The target is an acylphosphatase from the Parcubacteria group, possibly one domain of a larger protein. Its site pairs a helix with a neighbouring strand, and the binder is a nanobody.

Target sequence: MKTRLECVISGKVQGVFFRDFIQERAFELGLTGLVSNRHDGTVSFIAEGEKPQLEKLLVAAQAGPARAEVTNIDMQWLEPIGEFFTFSVVAGRE

Starting nanobody: QVQLVESGGGLVQAEGSLRLSCLVSGDISLFLMMGWYRQAPGKQREFVARITSDGRTLYADSVRGRFTISKDNSKKTLYLQMGSLQPEDTAVYYCRLNSLGNYWGQGTQVTVSS

A model of the two together, with the target as the first chain:
């Protein structure tokens, strides 16, 4: 049974390859969705898949890549929409 | 259900010390990190410190070297040891838990007089 997780990650999380890190981990876990930088300096992601795999993505997000310093994760659990076929990094300016 | 209860706040003179505690009650299915935030009157809530499930700590620049975050897993308690307190540390201090949900305590008042 699939579910949907939406997260906003705060801290030193932009300019440290966080989006690539999340995409790689989500791909390894068989999750679909996207990750993007927000204008307020946070990173957000939307992920759909099995809840145990989404929980593993949360643990990875809390750890982050080596140069990241995560201070907070705000999360929301939702019904899946089924709109994603892969896990993408939303391209944007640094 | 999960509840967070802060204690240990109070009135203290500048350069003094306090230790805040946050007791966690209820079942936690996944523990990511816990932390402290503070809010002075008329200001936005700001990050103070956090500790991850595996014990890695992070501090706001304004408190680094003066405050120490720690936890006691057996007592389900988060601590903030605050030293060298200054009037600008006056605020309501909130405990936060990142789990499979977002949890906040009720806050405890810290007042530092000059």
């Amino acid at each position: 049974m699939k579910t949907r997780l939406e997260c906003v990650i705060s801290g030193k999380v932009q300019g440290v390859f966080f989006r690539d890190f999340i995409q790689e981990r989500a791909f390894e876990l068989g999750l679909t969705g996207l990750v993007s930088n927000r204008h307020d300096g946070t990173v957000s992601f939307i992920a759909e898949g099995e809840k145990p795999q989404l929980e593993k993505l949360l643990v990875a997000a809390q750890a982050g890549p080596a140069r990241a310093e995560v201070t907070n994760i705000d999360m929301q659990w939702l019904e899946p929409i089924g709109e994603f076929f892969t896990f993408s990094v939303v391209a944007g300016r640094e | 259900q999960v509840q967070l209860v802060e204690s240990g706040g109070g009135l203290v003179q500048a350069e003094g010390s306090l230790r805040l505690s946050c007791l966690v009650s209820g079942d936690i299915s996944l523990f990511l990190m816990m932390g402290w935030y503070r809010q002075a009157p008329g200001k936005q809530r700001e990050f103070v410190a956090r500790i991850t499930s595996d014990g890695r700590t992070l501090y706001a620049d304004s408190v680094r070297g003066r405050f120490t975050i720690s936890k006691d897993n057996s007592k389900k308690t988060l601590y903030l040891q605050m030293g060298s307190l200054q009037p600008e540390d006056t605020a309501v201090y909130y405990c936060r838990l990142n789990s499979l949900g977002n949890y906040w305590g009720q806050g405890t008042q810290v007042t530092v007089s000059s």

Numbering runs sequentially along each chain, not by an antibody scheme. The target's helix presents E55, L58, V59, Q62 and A63, while loop residue E69 leads into strand residues V70 to M75 and W77. All structures here are computer models, and all binding outcomes are predictions drawn from them. Each variant makes substitutions in the parent, the best nanobody so far.

Problem. What do T52H in CDR2 and L100W in CDR3 do to the starting design?

Solution. They are predicted to diminish binding sharply. T52 only grazes target Q62, while L100 lies against target E55 and hydrogen-bonds through its backbone to W77. The variant has no reliable placement, perhaps because one of the new rings is too bulky.

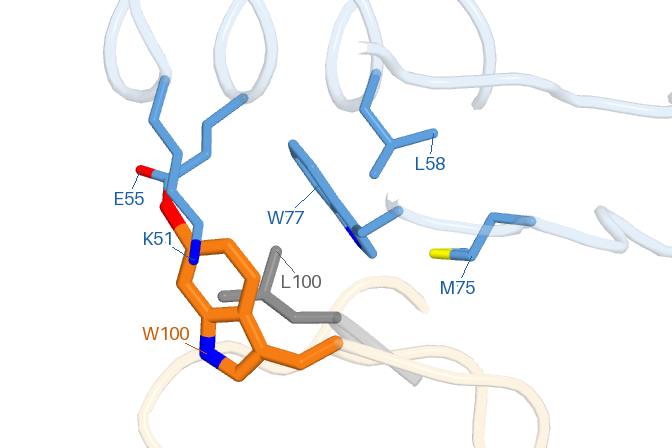
L100W near target E55, M75 and W77, with the old side chain gray, the new one orange and target residues blue. Here and below, any dashes link polar atoms that lie close in one sampled model; the text follows the consensus of the predictions, so the two can differ.

Problem. How do I28V and M33F in CDR1 fare with N102Q in CDR3?

Solution. The variant scores far below the parent. I28 has no lasting contact, but M33 rests on target T71, N72 and I73, and N102 meets target D74 and the M75 backbone. No convincing complex forms; a rigid ring may fit the strand less well than flexible methionine.

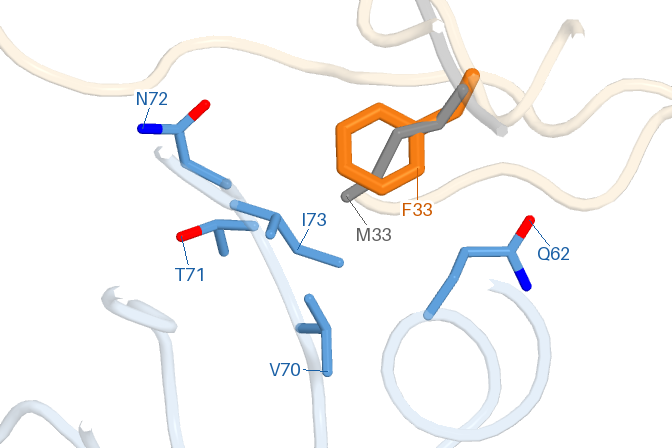
M33F beside target Q62, T71, N72 and I73.

Problem. What if CDR1 takes L30F and M33E?

Solution. Predicted affinity is much lower. L30 normally leans on target E55 and V59, and the model cannot settle on new contacts. Glutamate at 33 may pay a price for burying a charge where methionine packed.

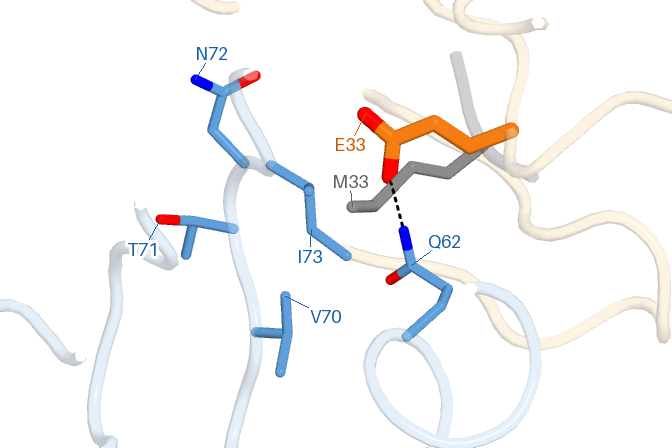
M33E with target Q62 and V70 to I73.

Problem. Where do R50M in CDR2 and S99V in CDR3 leave the design?

Solution. It comes out far behind in the prediction. R50 hydrogen-bonds to the backbone of target V70, whereas S99 merely brushes M75. Methionine's side chain cannot donate that bond, a plausible reason why the docking becomes uncertain.

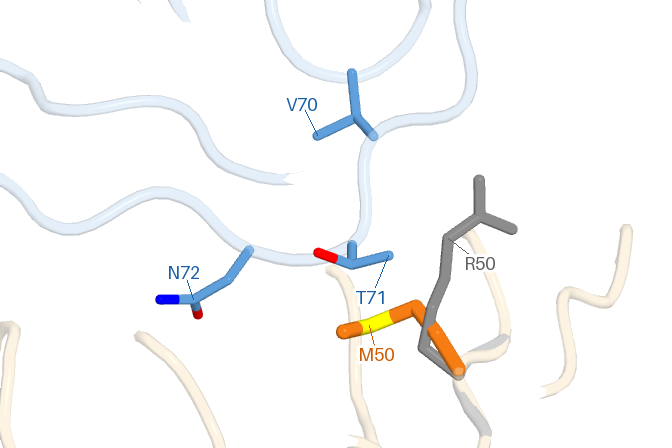
R50M overlaid on the parent's pose, near target V70, T71 and N72.

Problem. What follows from L32Y and M33Q in CDR1?

Solution. The pair is predicted to be strongly deleterious. L32 nestles against L58, V59 and Q62 of the target helix. Both substitutions add polar groups at packing positions, which may explain the lack of a well-defined complex.

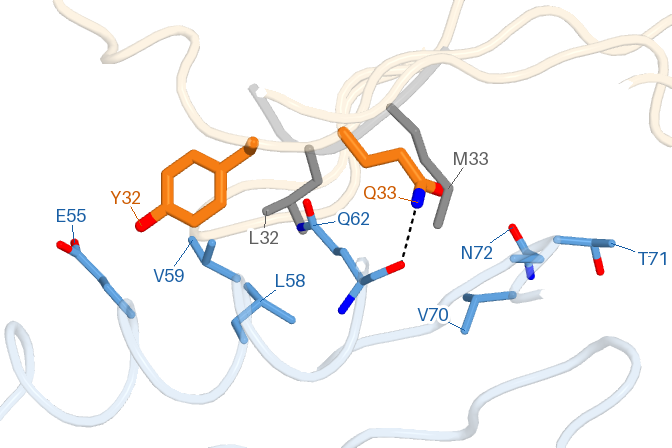
L32Y and M33Q among target L58, V59, Q62 and N72.

Problem. How does L30M with N102W compare?

Solution. It scores far below the parent, with no dependable binding geometry. Methionine reshapes the contact with target E55 and V59. Tryptophan removes the amide at a position that bonds to the target's M75 backbone. Either could be responsible.

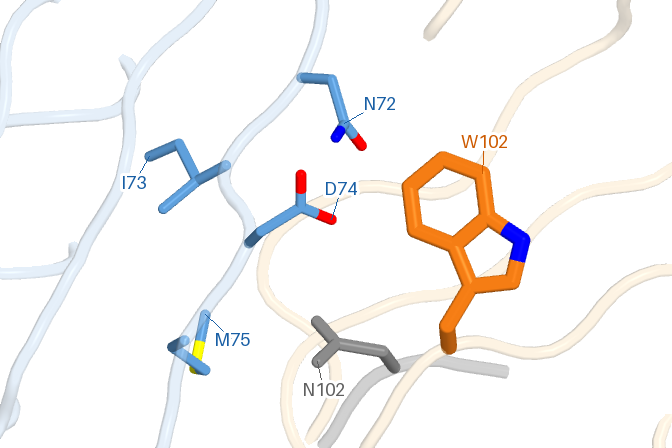
N102W beside target N72 to M75.

Problem. What happens when S29R in CDR1 accompanies N102Q?

Solution. This is predicted to boost binding, and the variant becomes the parent. S29 has no steady partner, but R29 forms a salt bridge with target E55. Q102, still an amide, keeps the contact with target D74 and the bond to the M75 backbone, although binder M33 slips off T71 and N72. The salt bridge is the likeliest gain, but neither substitution is tested alone.

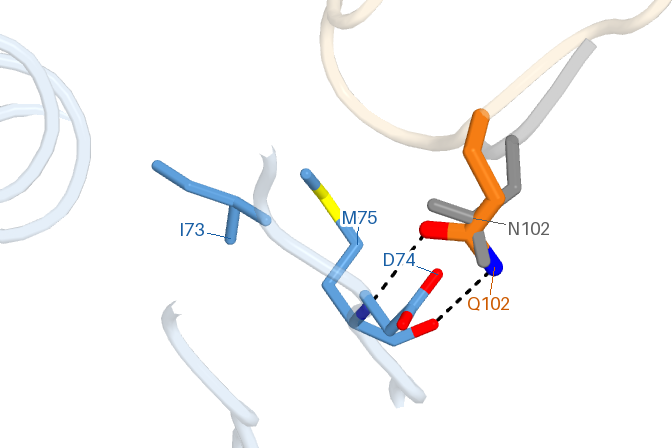
N102Q next to target I73, D74 and M75.

Problem. What comes of L58W in the binder's CDR2 and R96T in CDR3?

Solution. Predicted affinity is far lower. Binder L58 rests on target E69. R96 lies along target N72, bonds to the I73 backbone and pairs its charge with D74. Short, neutral threonine is unlikely to do all this, and no firm placement emerges.

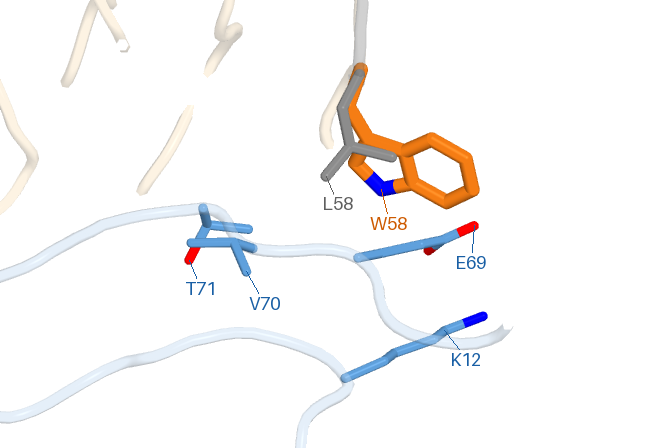
Binder L58W superimposed on the parent's pose, near target K12, E69, V70 and T71.

Problem. How do L32M, M33L and L100F perform together?

Solution. They are predicted to be beneficial, and all three carry forward. M32 holds target V59 and Q62 but leaves L58, and L33 keeps target Q62 while trading I73 for N72. F100 retains leucine's contacts and also reaches target V59.

Elsewhere, binder Y37 gains a hydrogen bond to target N72 as R96 loses one, R50 settles against target T71, and L30 draws back from V59. These nonpolar exchanges may improve the fit, though the credit cannot be divided.

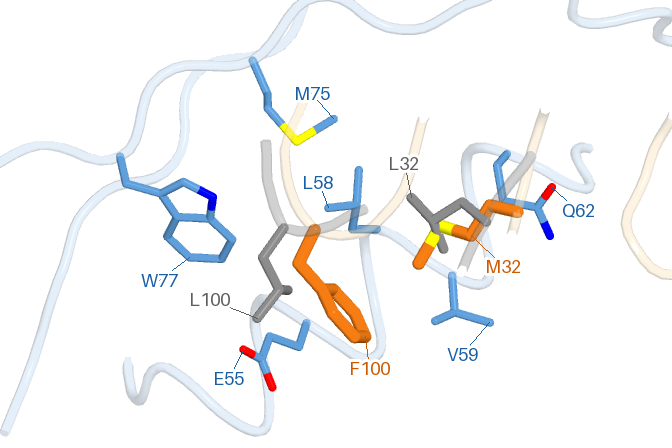
L100F and L32M with target E55, L58, V59, Q62 and W77.

Problem. What is the effect of L30Y and L33W?

Solution. The variant falls far behind in the prediction. L30 now only skims target V59, while L33 sits against Q62 and N72. No trustworthy complex appears, possibly because tryptophan crowds the space between helix and strand.

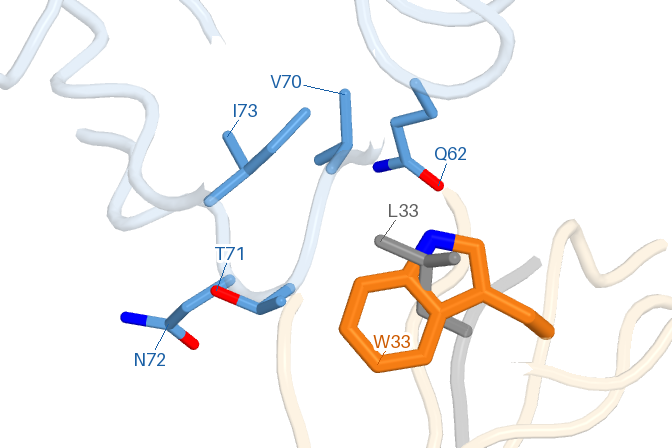
L33W near target Q62 and V70 to I73.

Problem. What about binder L58I, R96K and F100I?

Solution. The set is predicted to be highly deleterious, leaving the docking unresolved. Lysine keeps the charge facing target D74 but lacks arginine's broad hydrogen-bonding group. The isoleucines branch near the backbone, which may disturb packing on target E69, E55 and V59.

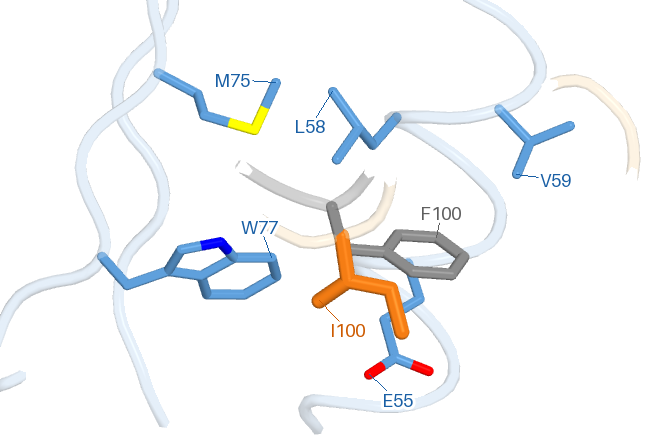
F100I beside target E55, V59 and W77.

Problem. How does the parent respond to R29L, L33G and F100D?

Solution. Predicted binding diminishes greatly, and no clear pose remains. Leucine cannot form the salt bridge to target E55, and glycine has no side chain to lay on Q62 and N72. Aspartate at 100 may also repel target E55.

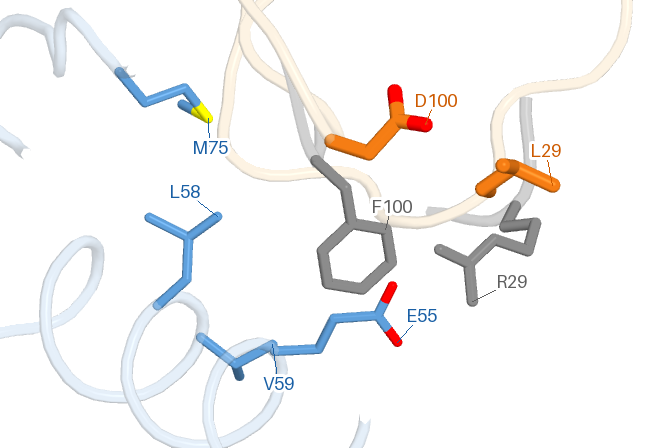
F100D and R29L laid over the parent's pose, with target E55, L58, V59 and M75.

Problem. What do two phenylalanines, from L30F and binder L58F, bring?

Solution. This variant scores far below the parent. The leucines touch target V59 lightly and E69 more closely, respectively. The variant cannot be placed with confidence, and these modest contacts do not explain so large a loss.

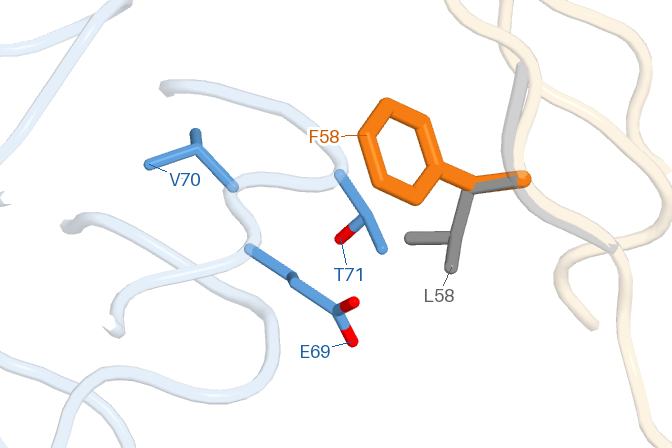
Binder L58F overlaid on the parent's pose, beside target E69, V70 and T71.

Problem. How does L33Y fare with G101R in CDR3?

Solution. Affinity is predicted to be much lower. L33 fits against target Q62 and N72, and G101 scarcely reaches M75. Both substitutions add bulk, so crowding could account for the uncertain docking.

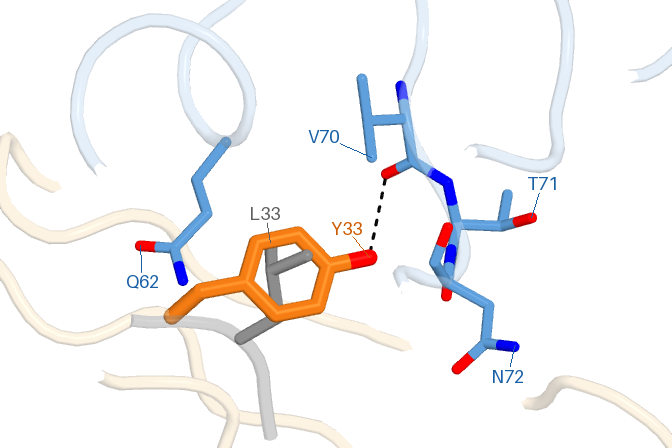
L33Y with target Q62, V70, T71 and N72.

Problem. What if CDR3 receives N98R and F100M?

Solution. The change is predicted to be severely deleterious, with no credible complex. N98 hydrogen-bonds to the target's I73 backbone, a distance arginine may overshoot. Methionine gives up the ring that covers target E55 and V59.

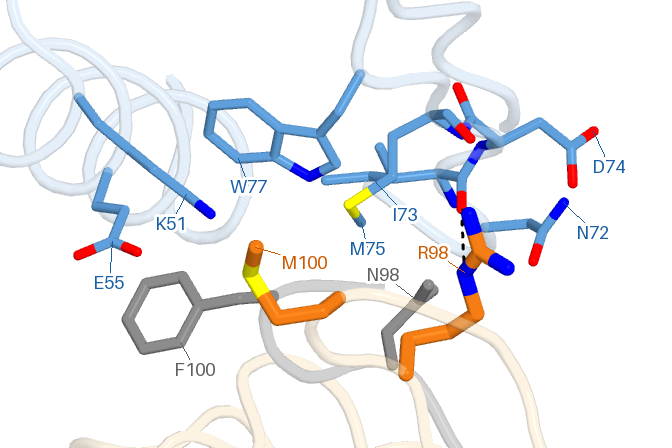
N98R and F100M among target E55, I73, D74 and W77.

Problem. Where do binder L58N and Q102R lead?

Solution. The variant comes out far behind, without a reliable predicted pose. Asparagine offers less nonpolar surface to target E69. Arginine could complement target D74, yet may not reproduce glutamine's bond to the M75 backbone.

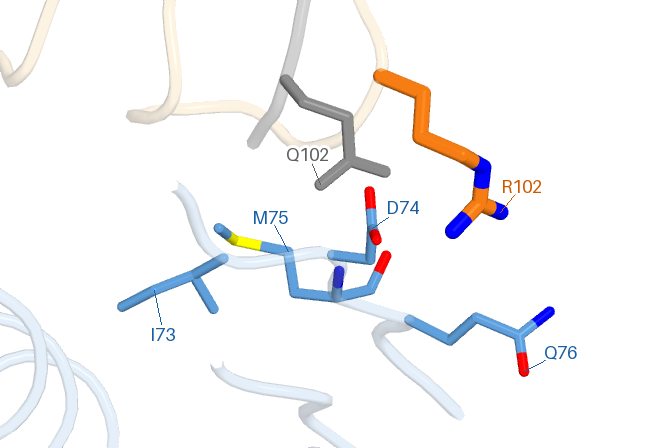
Q102R superimposed on the parent's pose, near target I73 to Q76.

Problem. What results from S53G and T57I in CDR2?

Solution. The variant scores above the parent and replaces it. Neither position touches the target steadily, before or after, so contacts do not explain the gain. An effect on the loop's shape is one possibility.

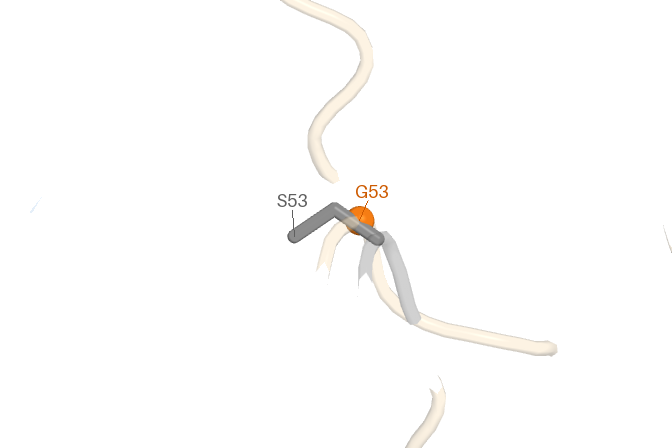
S53G, with no target residue close enough to draw.

Problem. How do R50F and N98S turn out?

Solution. They are predicted to diminish binding steeply. R50 bonds to the target's V70 backbone and rests on T71, while N98 bonds to and lies against target I73. Phenylalanine cannot donate the first bond and serine may be too short for the second, which could explain why no settled complex emerges.

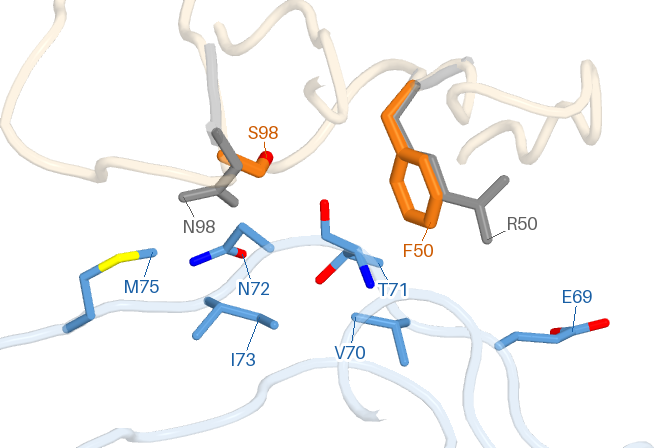
N98S and R50F laid over the parent's pose, with target V70, T71 and I73.

The best design carries S29R, L32M, M33L, S53G, T57I, L100F and N102Q. It scores far above the start, with a confidently modelled interface.

Final nanobody: QVQLVESGGGLVQAEGSLRLSCLVSGDIRLFMLMGWYRQAPGKQREFVARITGDGRILYADSVRGRFTISKDNSKKTLYLQMGSLQPEDTAVYYCRLNSFGQYWGQGTQVTVSS

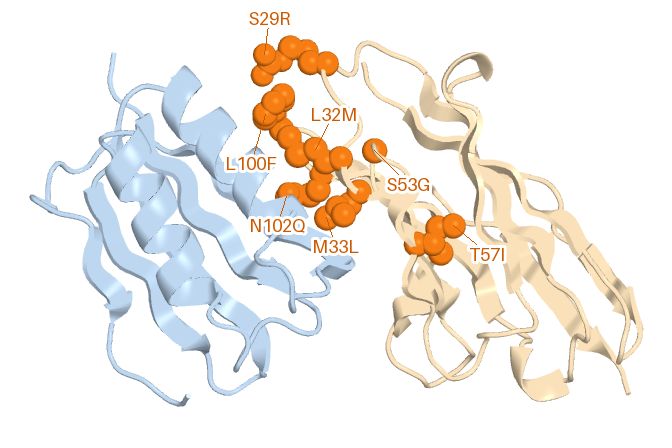
The final complex, with the target pale blue, the binder pale orange and side chains that differ from the start as orange spheres.

Along the target's strand, the predictions favor hydrogen-bond donors of suitable length. Binder R50, R96, N98 and Q102 engage the backbone of target V70, I73 and M75, R96 also pairs with D74, and binder Y37 bonds to N72. Binder F47 and L58 add nonpolar packing on target T71 and E69.

Toward the helix, they favor a positive charge at binder 29 opposite target E55, medium nonpolar side chains at 32 and 33, and phenylalanine at 100. In the final model, M32 covers target L58, V59 and Q62. Binder G53 and I57 are favored as a pair despite making no steady contact.

The predictions disfavor variants with aromatic, polar or absent side chains at binder 33, with replacements for binder L30, R50, L58, R96 or N98, or with tryptophan or arginine at 102. The same holds for tryptophan, isoleucine, methionine or aspartate at 100. Because every variant combines substitutions, these single-position preferences remain inferences.